The problem at this site on D-dopachrome decarboxylase from Neoheterodontei is its mixed chemistry. Acidic and basic side chains lie among cysteines, a tryptophan and other nonpolar groups, spread over helices and loops, so a binder has to match both charge and shape. The binder here is an antibody Fv with a heavy chain (HC) and a light chain (LC). All structures and outcomes are computed, so the effects on binding, however believable, have not been measured.

Target sequence: MPLCFIYTNLKSECFGEDFEENFISCLADTLSKPKDRITVILNAGSRMTYAGEKQDGVLCQIHSIGVFDQERNPDYFHKLCSWLSAETKLEPSRITLQFIDLPAHMVKKGL

Starting Fv: VH: QVQLQQPGAELVKPGASVKLSCKASGYDFDFYFINWVKQRPGQGLEWIGNIIGAPNYINYNEKFKRKATLTVDTSSSTAYMQLSSLTSDDSAVYYCVRDFGSSSEPDYWGQGTLVTVSA VL: DIVMTQAAPSVSVTPGESVSISCRSSKSLEASVGSYRLYWFLQRPGQSPQLLIYRASNRASGVPDRFSGSGSGTAFTLRISRVEAEDVGVYYCLQNFGKPDTFGAGTKLELK

Structure prediction before any mutation:
């Protein structure tokens, strides 16, 4: 179950109403995961210092089970950075992606 | 050195289609948008749409959605725009542009392709 | 669509003097505090457009300091001091805050 947190100082008005749904589609294709298993949380309007400076930036953290490794990650970085750069109108150097691999026992959907 | 190379001119008949090319060099093609811009003779600039190295990342101006189809060939670092059902209103210069200055670096424009739609 | 309005279709200036060109948007272009998705281009006769100012107030690399951008929200100004013959052309503003990206209609700079 991929869980994606996006943090940015960009105002929420910069993002279309379909932003989260569109990013879920990108993640589903990139990670080969079903769309209904993916959650995206957009935290716009944050106060940030990016790389030690007050400049526009995006931090995207993605938590998932069993998809991240040294061989697959470079392709993920390329596709997701390109997409986020597109949608945020920021240079790729302003986009930071963090992948967090989860053991299956560390995450559970409640009942 | 960043370059975008476009053919100088295309002469086409009404009702036909044309596929315009934009060959990029001097940078990592996959990380930058190619934007397409229309300029009719003696008139202003119109944004048609943009595309980035993955075909799932295409944005169209709704005005051009039925007219233009954007594609890329990543292996040759070439962007394409196909214009369909050409009319005299499609006679214009068409530019490809890497990144409208969304970065602190200089923008890069192709020299433009003059499309002339004439019977 | 966000409408970009350049009210003056042309301006005339004596060489060596200064001129200002205005651009207004139908919506705020503020993407973050103090940062605006507004760009200025010059198209010289027979040439492709060239970026002058990005994000309202930042000069692009290689652009002389006699070009400056200012403004906020929905109202923006390009100022050209000590105008030279090579400054002749059409000046366009562009927004990329909202889709589609849109240009102003252009302001032609002419020498007296």
């Amino acid at each position: 179950m991929p869980l994606c947190f996006i943090y940015t100082n960009l105002k929420s008005e910069c993002f279309g109403e379909d932003f989260e749904e569109n990013f879920i589609s990108c993640l589903a294709d990139t990670l080969s995961k079903p769309k209904d298993r993916i959650t995206v949380i957009l935290n716009a309007g944050s106060r940030m210092t990016y790389a030690g400076e007050k400049q526009d930036g995006v931090l995207c953290q993605i938590h998932s089970i069993g998809v991240f490794d040294q061989e697959r990650n470079p392709d993920y970085f390329h596709k997701l950075c390109s997409w986020l750069s597109a949608e945020t109108k920021l240079e790729p150097s302003r986009i930071t992606l963090q992948f967090i691999d989860l053991p299956a026992h560390m995450v559970k959907k409640g009942l | 050195q960043v370059q975008l190379q476009q053919p100088g001119a295309e002469l086409v008949k009404p009702g036909a289609s044309v596929k315009l090319s934009c060959k990029a060099s001097g940078y990592d093609f996959d990380f930058y948008f190619i934007n397409w811009v229309k300029q009719r003779p003696g008139q202003g600039l119109e944004w048609i749409g943009n595309i980035i190295g993955a075909p799932n990342y295409i944005n169209y101006n709704e005005k051009f959605k039925r007219k233009a189809t954007l594609t890329v060939d990543t292996s040759s670092s070439t962007a394409y725009m196909q214009l369909s059902s050409l009319t005299s209103d499609d006679s214009a210069v068409y530019y490809c542009v890497r990144d409208f200055g969304s970065s602190s670096e200089p923008d890069y424009w192709g020299q433009g392709t003059l499309v002339t739609v004439s019977a | 669509d966000i409408v970009m309005t350049q009210a003056a279709p042309s301006v005339s200036v004596t060489p060596g003097e200064s001129v200002s060109i205005s651009c207004r948007s139908s919506k705020s272009l503020e993407a973050s505090v103090g940062s605006y998705r507004l760009y200025w281009f010059l198209q010289r006769p027979g040439q492709s457009p060239q970026l002058l100012i990005y994000r309202a107030s930042n000069r692009a690399s290689g652009v002389p300091d006699r070009f400056s951008g200012s403004g906020s929200g929905t109202a923006f100004t390009l100022r050209i001091s000590r105008v030279e013959a090579e400054d002749v052309g059409v000046y366009y503003c562009l927004q990329n805050f909202g889709k589609p990206d849109t240009f102003g209609a252009g302001t032609k700079l002419e020498l007296k």

Numbering runs sequentially along each chain and follows no antibody scheme. Binder residues are marked HC or LC, and unmarked residues belong to the target.

In the starting model, HC F31, HC F33 and HC Y57 rest on helical residues: H78, A86, and C26 with W83, respectively. CDR-H3 reaches E91. CDR-L1 lies along the loop from N9 to K11 and extends to D56, while CDR-L3 meets E13, C14, E87 and K89. This design is the first baseline, and each mutant is made from, and compared with, the baseline of the moment.

With S to G at LC position 35, in CDR-L1, predicted binding is essentially unchanged. The serine hydrogen bonds to D56, whereas glycine makes no stable contact. Elsewhere, HC Y57 moves from C26 to N22 and HC P55 meets K79. The lost bond may be dispensable because LC S32 also serves D56, or the other shifts may offset it. The baseline stays.

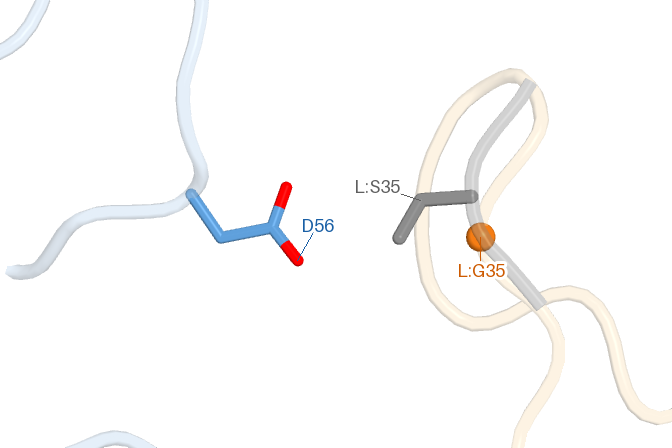
S to G at LC position 35 beside D56, with the old side chain in gray, the new residue in orange and the target in blue. These views use one predicted model apiece and draw its polar contacts as dashes; a bond that most other predictions lack is treated as absent in the text.

The pair S to K at LC position 32 and S to E at LC position 35 is strongly disfavored by the calculation. In the baseline both serines hydrogen bond to D56, and LC S32 also sits against N9 and L10. The mutant has no reliable bound model, so its contacts cannot be read. Long, charged side chains may not fit where small hydroxyl groups do, and glutamate could repel D56, but this mutant cannot separate the two effects.

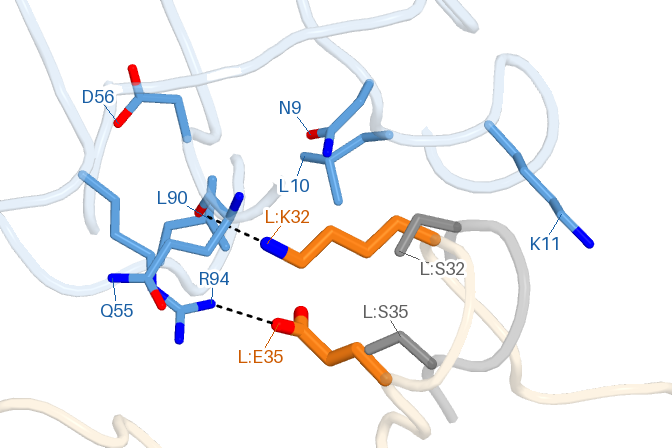
S to K at LC position 32 and S to E at LC position 35, with target residues including N9, L10, K11 and D56.

Changing D to T at HC position 30, in CDR-H1, leaves predicted binding about where it was. The aspartate has no consistent partner, while threonine hydrogen bonds to H78. New hydrogen bonds also run from HC S103 to E91 and from LC N96 to K89, and HC Y57 leaves C26. The added polar contacts bring no net gain, and the mutation is not kept.

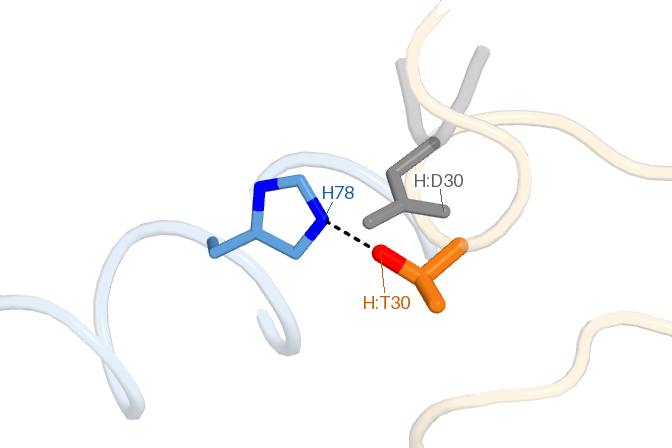
D to T at HC position 30, shown with H78.

The calculation is indifferent to S to N at HC position 103, in CDR-H3. Serine and asparagine both lie against E91, and HC Y57 again loses touch with C26. One small, neutral, polar side chain appears to do about as well as the other here, so the starting design remains the baseline.

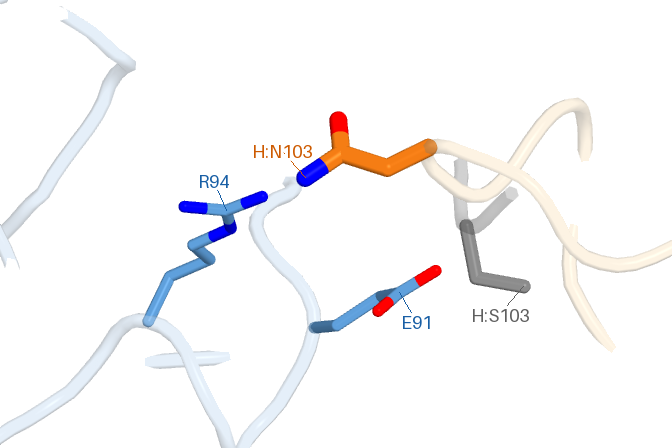
S to N at HC position 103, shown with E91 and R94.

On its own, S to K at LC position 32 is expected to give a much weaker binder. The serine fits against N9 and L10 while bonding to D56, and with lysine the complex no longer settles into a dependable arrangement. This mutation alone is thus enough for a loss like that of the earlier pair. Lysine might seem a natural partner for D56, but it is probably too long for the space, and it brings positive charge close to K11.

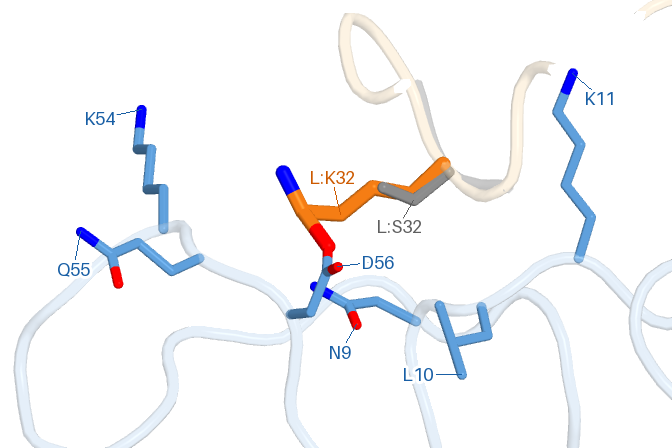
S to K at LC position 32, with target residues including N9, L10, K11 and D56.

Predicted binding is sharply reduced by E to K at LC position 30, in CDR-L1. The glutamate lies along K11 and forms a salt bridge with it, whereas the mutant cannot be placed on the target with confidence. The likely cause is that reversing the charge turns an attraction into a repulsion.

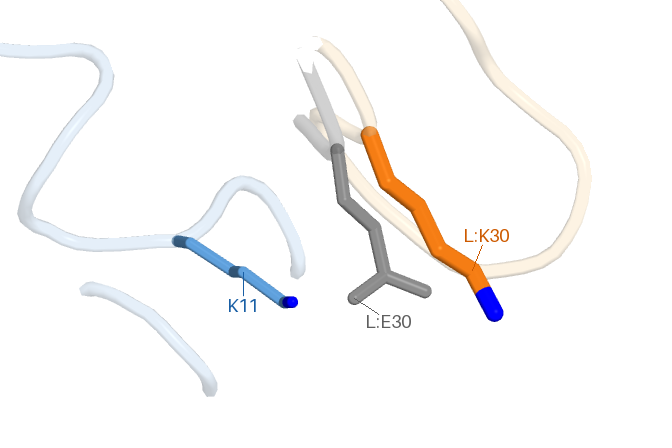
E to K at LC position 30, shown with K11.

The mutation P to V at HC position 55, in CDR-H2, is favored by the calculation. Proline makes no lasting contact, but valine nestles against C26, K79 and W83. A compact nonpolar side chain plausibly suits this patch, which offers a sulfur, an indole ring and the aliphatic stem of a lysine. Removing proline may also free the loop backbone. HC Y57 gives up C26 and gains a hydrogen bond to E87, while LC R37 comes near the like charge of K89. This mutant becomes the baseline.

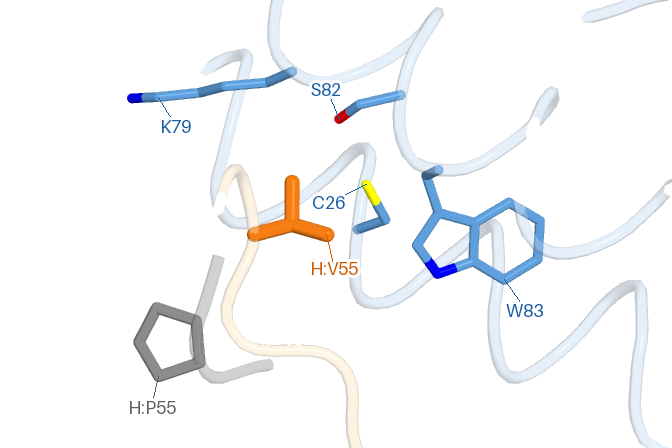
P to V at HC position 55, with the old binder laid onto the new pose and C26, K79, S82 and W83 drawn.

Combining V to I at HC position 55 with R to V at LC position 37 is expected to weaken binding greatly. No trustworthy complex emerges. In the baseline, LC R37 of CDR-L1 lies against C14 and K89 and hydrogen bonds to the T88 backbone. Valine would remove the charge near K89, but it can neither reach as far nor make that bond. Isoleucine might also crowd the patch occupied by HC V55. Either mutation, or both, could be responsible, and neither is kept.

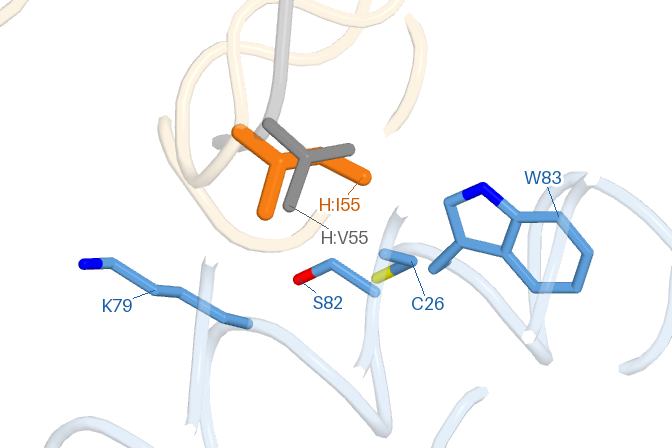
V to I at HC position 55, shown with C26, K79, S82 and W83.

For F to L at HC position 31, in CDR-H1, predicted binding is reduced. In the current baseline the phenyl ring spans H78, C81, S82 and P92, but leucine retains only H78. A hydrogen bond that HC D30 makes to H78 in this baseline also disappears, and LC R37 is no longer close to K89. The broad, flat ring seems to cover this helical surface in a way that a smaller, branched side chain cannot.

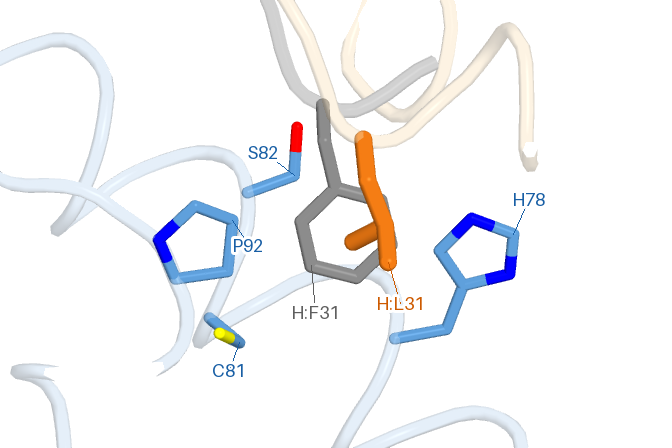
F to L at HC position 31, shown with H78, C81, S82 and P92.

A mutant carrying D to S at HC position 28 and E to K at LC position 30 is expected to be a weaker binder. HC D28, in CDR-H1, only grazes H78, and serine has no regular contact. The lysine loses the salt bridge and hardly reaches K11. The bond from HC D30 to H78 goes too, and new hydrogen bonds from HC S104 to E91 and from LC R55 to the K89 backbone do not compensate. The charge reversal is the likelier culprit, given its earlier effect alone, although the contacts do not explain why the loss is milder here.

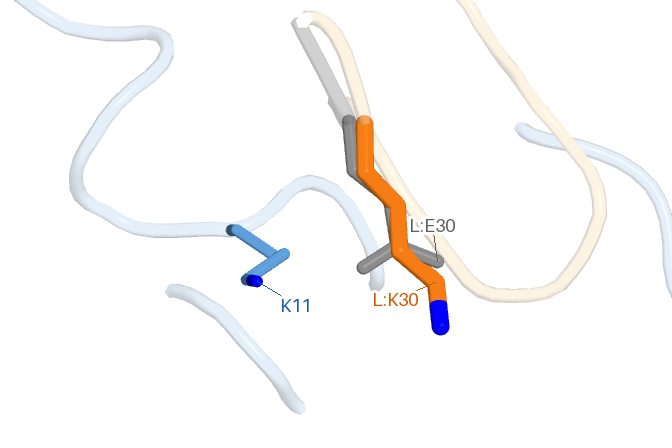
E to K at LC position 30, shown with K11.

The calculation disfavors F to L at LC position 97, in CDR-L3. Phenylalanine covers both E13 and C14, while leucine touches only C14, and nothing else shifts appreciably. Nonpolar character alone appears insufficient, and the reach of the ring is probably what counts.

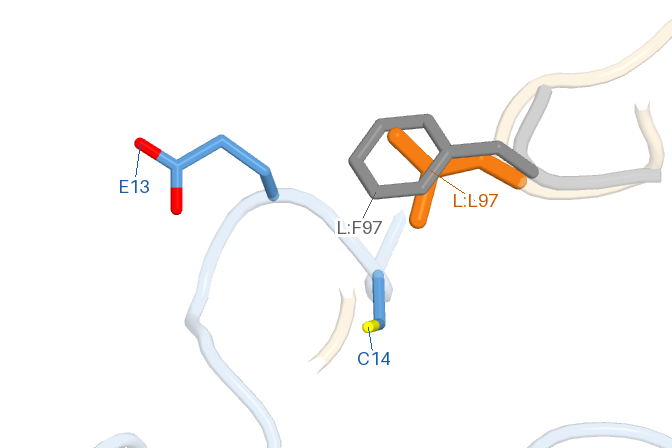
F to L at LC position 97, shown with E13 and C14.

Replacing G with L at HC position 101, in CDR-H3, makes no real difference to predicted binding. Glycine has no steady partner, and leucine leans on K89, but the bond from HC D30 to H78 is lost. There is evidently room for a side chain, though filling it brings no net benefit. The baseline still differs from the start only by HC V55.

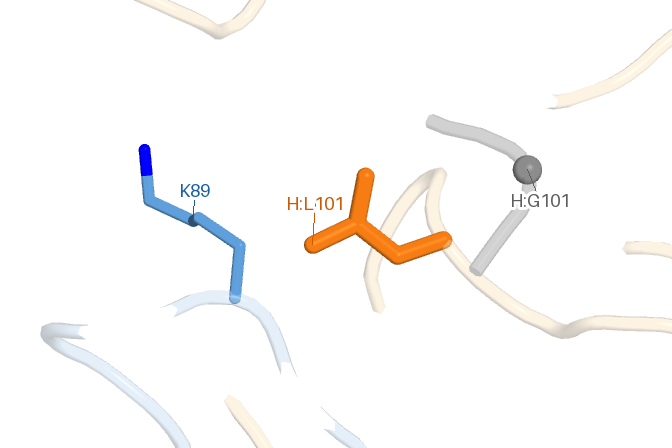
G to L at HC position 101, shown with K89.

Together, Y to I at HC position 32 and F to S at LC position 97 are heavily disfavored by the calculation. The baseline has HC Y32, in CDR-H1, against P92 and LC F97 across E13 and C14. With both rings gone, the binding mode is too uncertain to interpret. Serine would offer even less surface than leucine does at LC position 97, but the share due to the tyrosine is unknown.

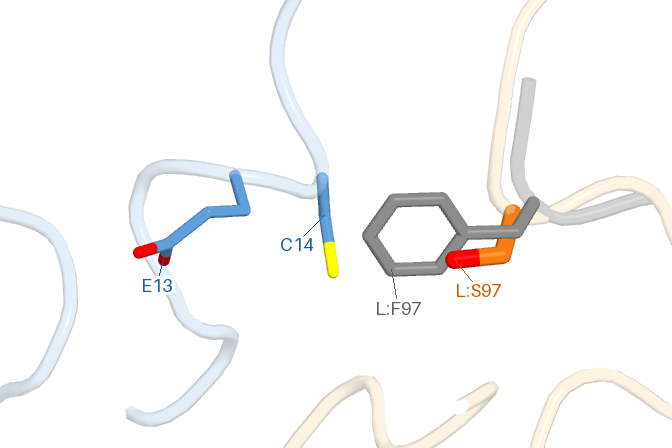
F to S at LC position 97, shown with E13 and C14.

When D to T at HC position 30 is made on the baseline containing HC V55, predicted binding is improved. The aspartate both touches H78 and hydrogen bonds to it. Threonine keeps a hydrogen bond, and HC D28 now forms one to H78 as well. Removing one of two nearby negative charges may let the other settle against the histidine. Since the same mutation is neutral in the starting design, its value seems to depend on the background. It is carried into the new baseline.

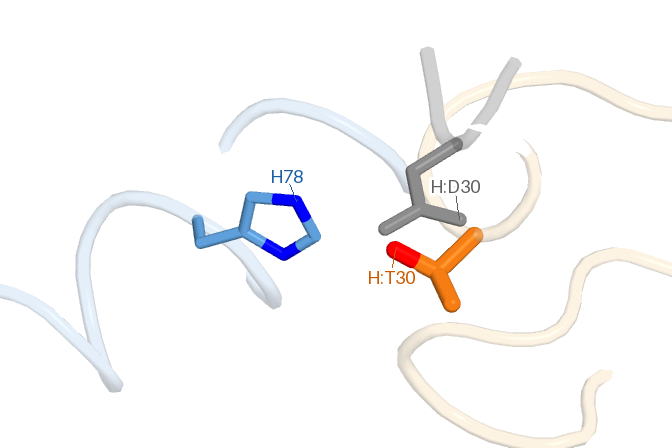
D to T at HC position 30, next to H78.

With S to N at HC position 103 and K to R at LC position 99, the Fv is expected to be a stronger binder. Asparagine lies against E91, as serine does. Arginine, in CDR-L3, preserves the lysine's salt bridge to E87, although it also sits near the positive K89. HC F31 gains a backbone hydrogen bond to S82. The guanidinium group may hold E87 better, and the asparagine alone is neutral on an earlier baseline, but arginine is never tested alone, so the credit belongs to the pair. Both are kept.

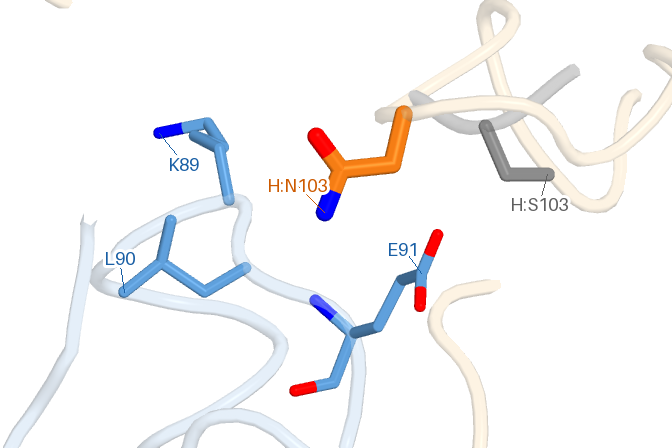
S to N at HC position 103, shown with K89, L90 and E91.

This mutant is the best design overall. It carries P to V at HC position 55, D to T at HC position 30, S to N at HC position 103 and K to R at LC position 99. Its interface is modelled with confidence, and its predicted binding is greatly improved over the start.

Final Fv: VH: QVQLQQPGAELVKPGASVKLSCKASGYDFTFYFINWVKQRPGQGLEWIGNIIGAVNYINYNEKFKRKATLTVDTSSSTAYMQLSSLTSDDSAVYYCVRDFGSNSEPDYWGQGTLVTVSA VL: DIVMTQAAPSVSVTPGESVSISCRSSKSLEASVGSYRLYWFLQRPGQSPQLLIYRASNRASGVPDRFSGSGSGTAFTLRISRVEAEDVGVYYCLQNFGRPDTFGAGTKLELK

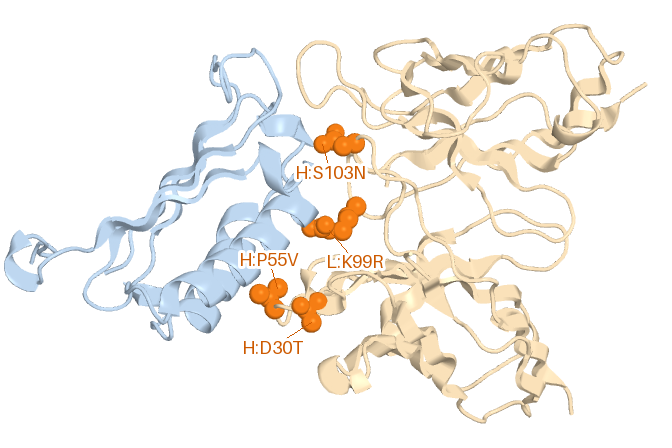
The whole final complex, with the target in pale blue, the binder in pale orange and the side chains that differ from the start as orange spheres.

On the helical surfaces, the predictions favor nonpolar side chains of the right shape: an aromatic ring at HC position 31 over H78, C81, S82 and P92, another at LC position 97 over E13 and C14, and valine at HC position 55 against C26 and K79. HC F33 on A86 and HC Y57 on N22, W83 and E87 complete this surface, though neither is varied. Near H78, threonine at HC position 30 is preferred once HC V55 is present, with HC D28 supplying the hydrogen bond in the final model.

Among the polar contacts, the predictions favor an acid at LC position 30 for K11 and a small hydrogen-bonding residue at LC position 32 for D56. The best design also keeps a base at LC position 99 for E87, a neutral polar residue at HC position 103 beside E91, and LC R37 reaching the T88 backbone despite the nearby K89. LC position 35 tolerates glycine and HC position 101 tolerates leucine, without gain. By these calculations, the changes to avoid are lysine at LC position 30 or 32 and smaller side chains in place of HC F31 or LC F97.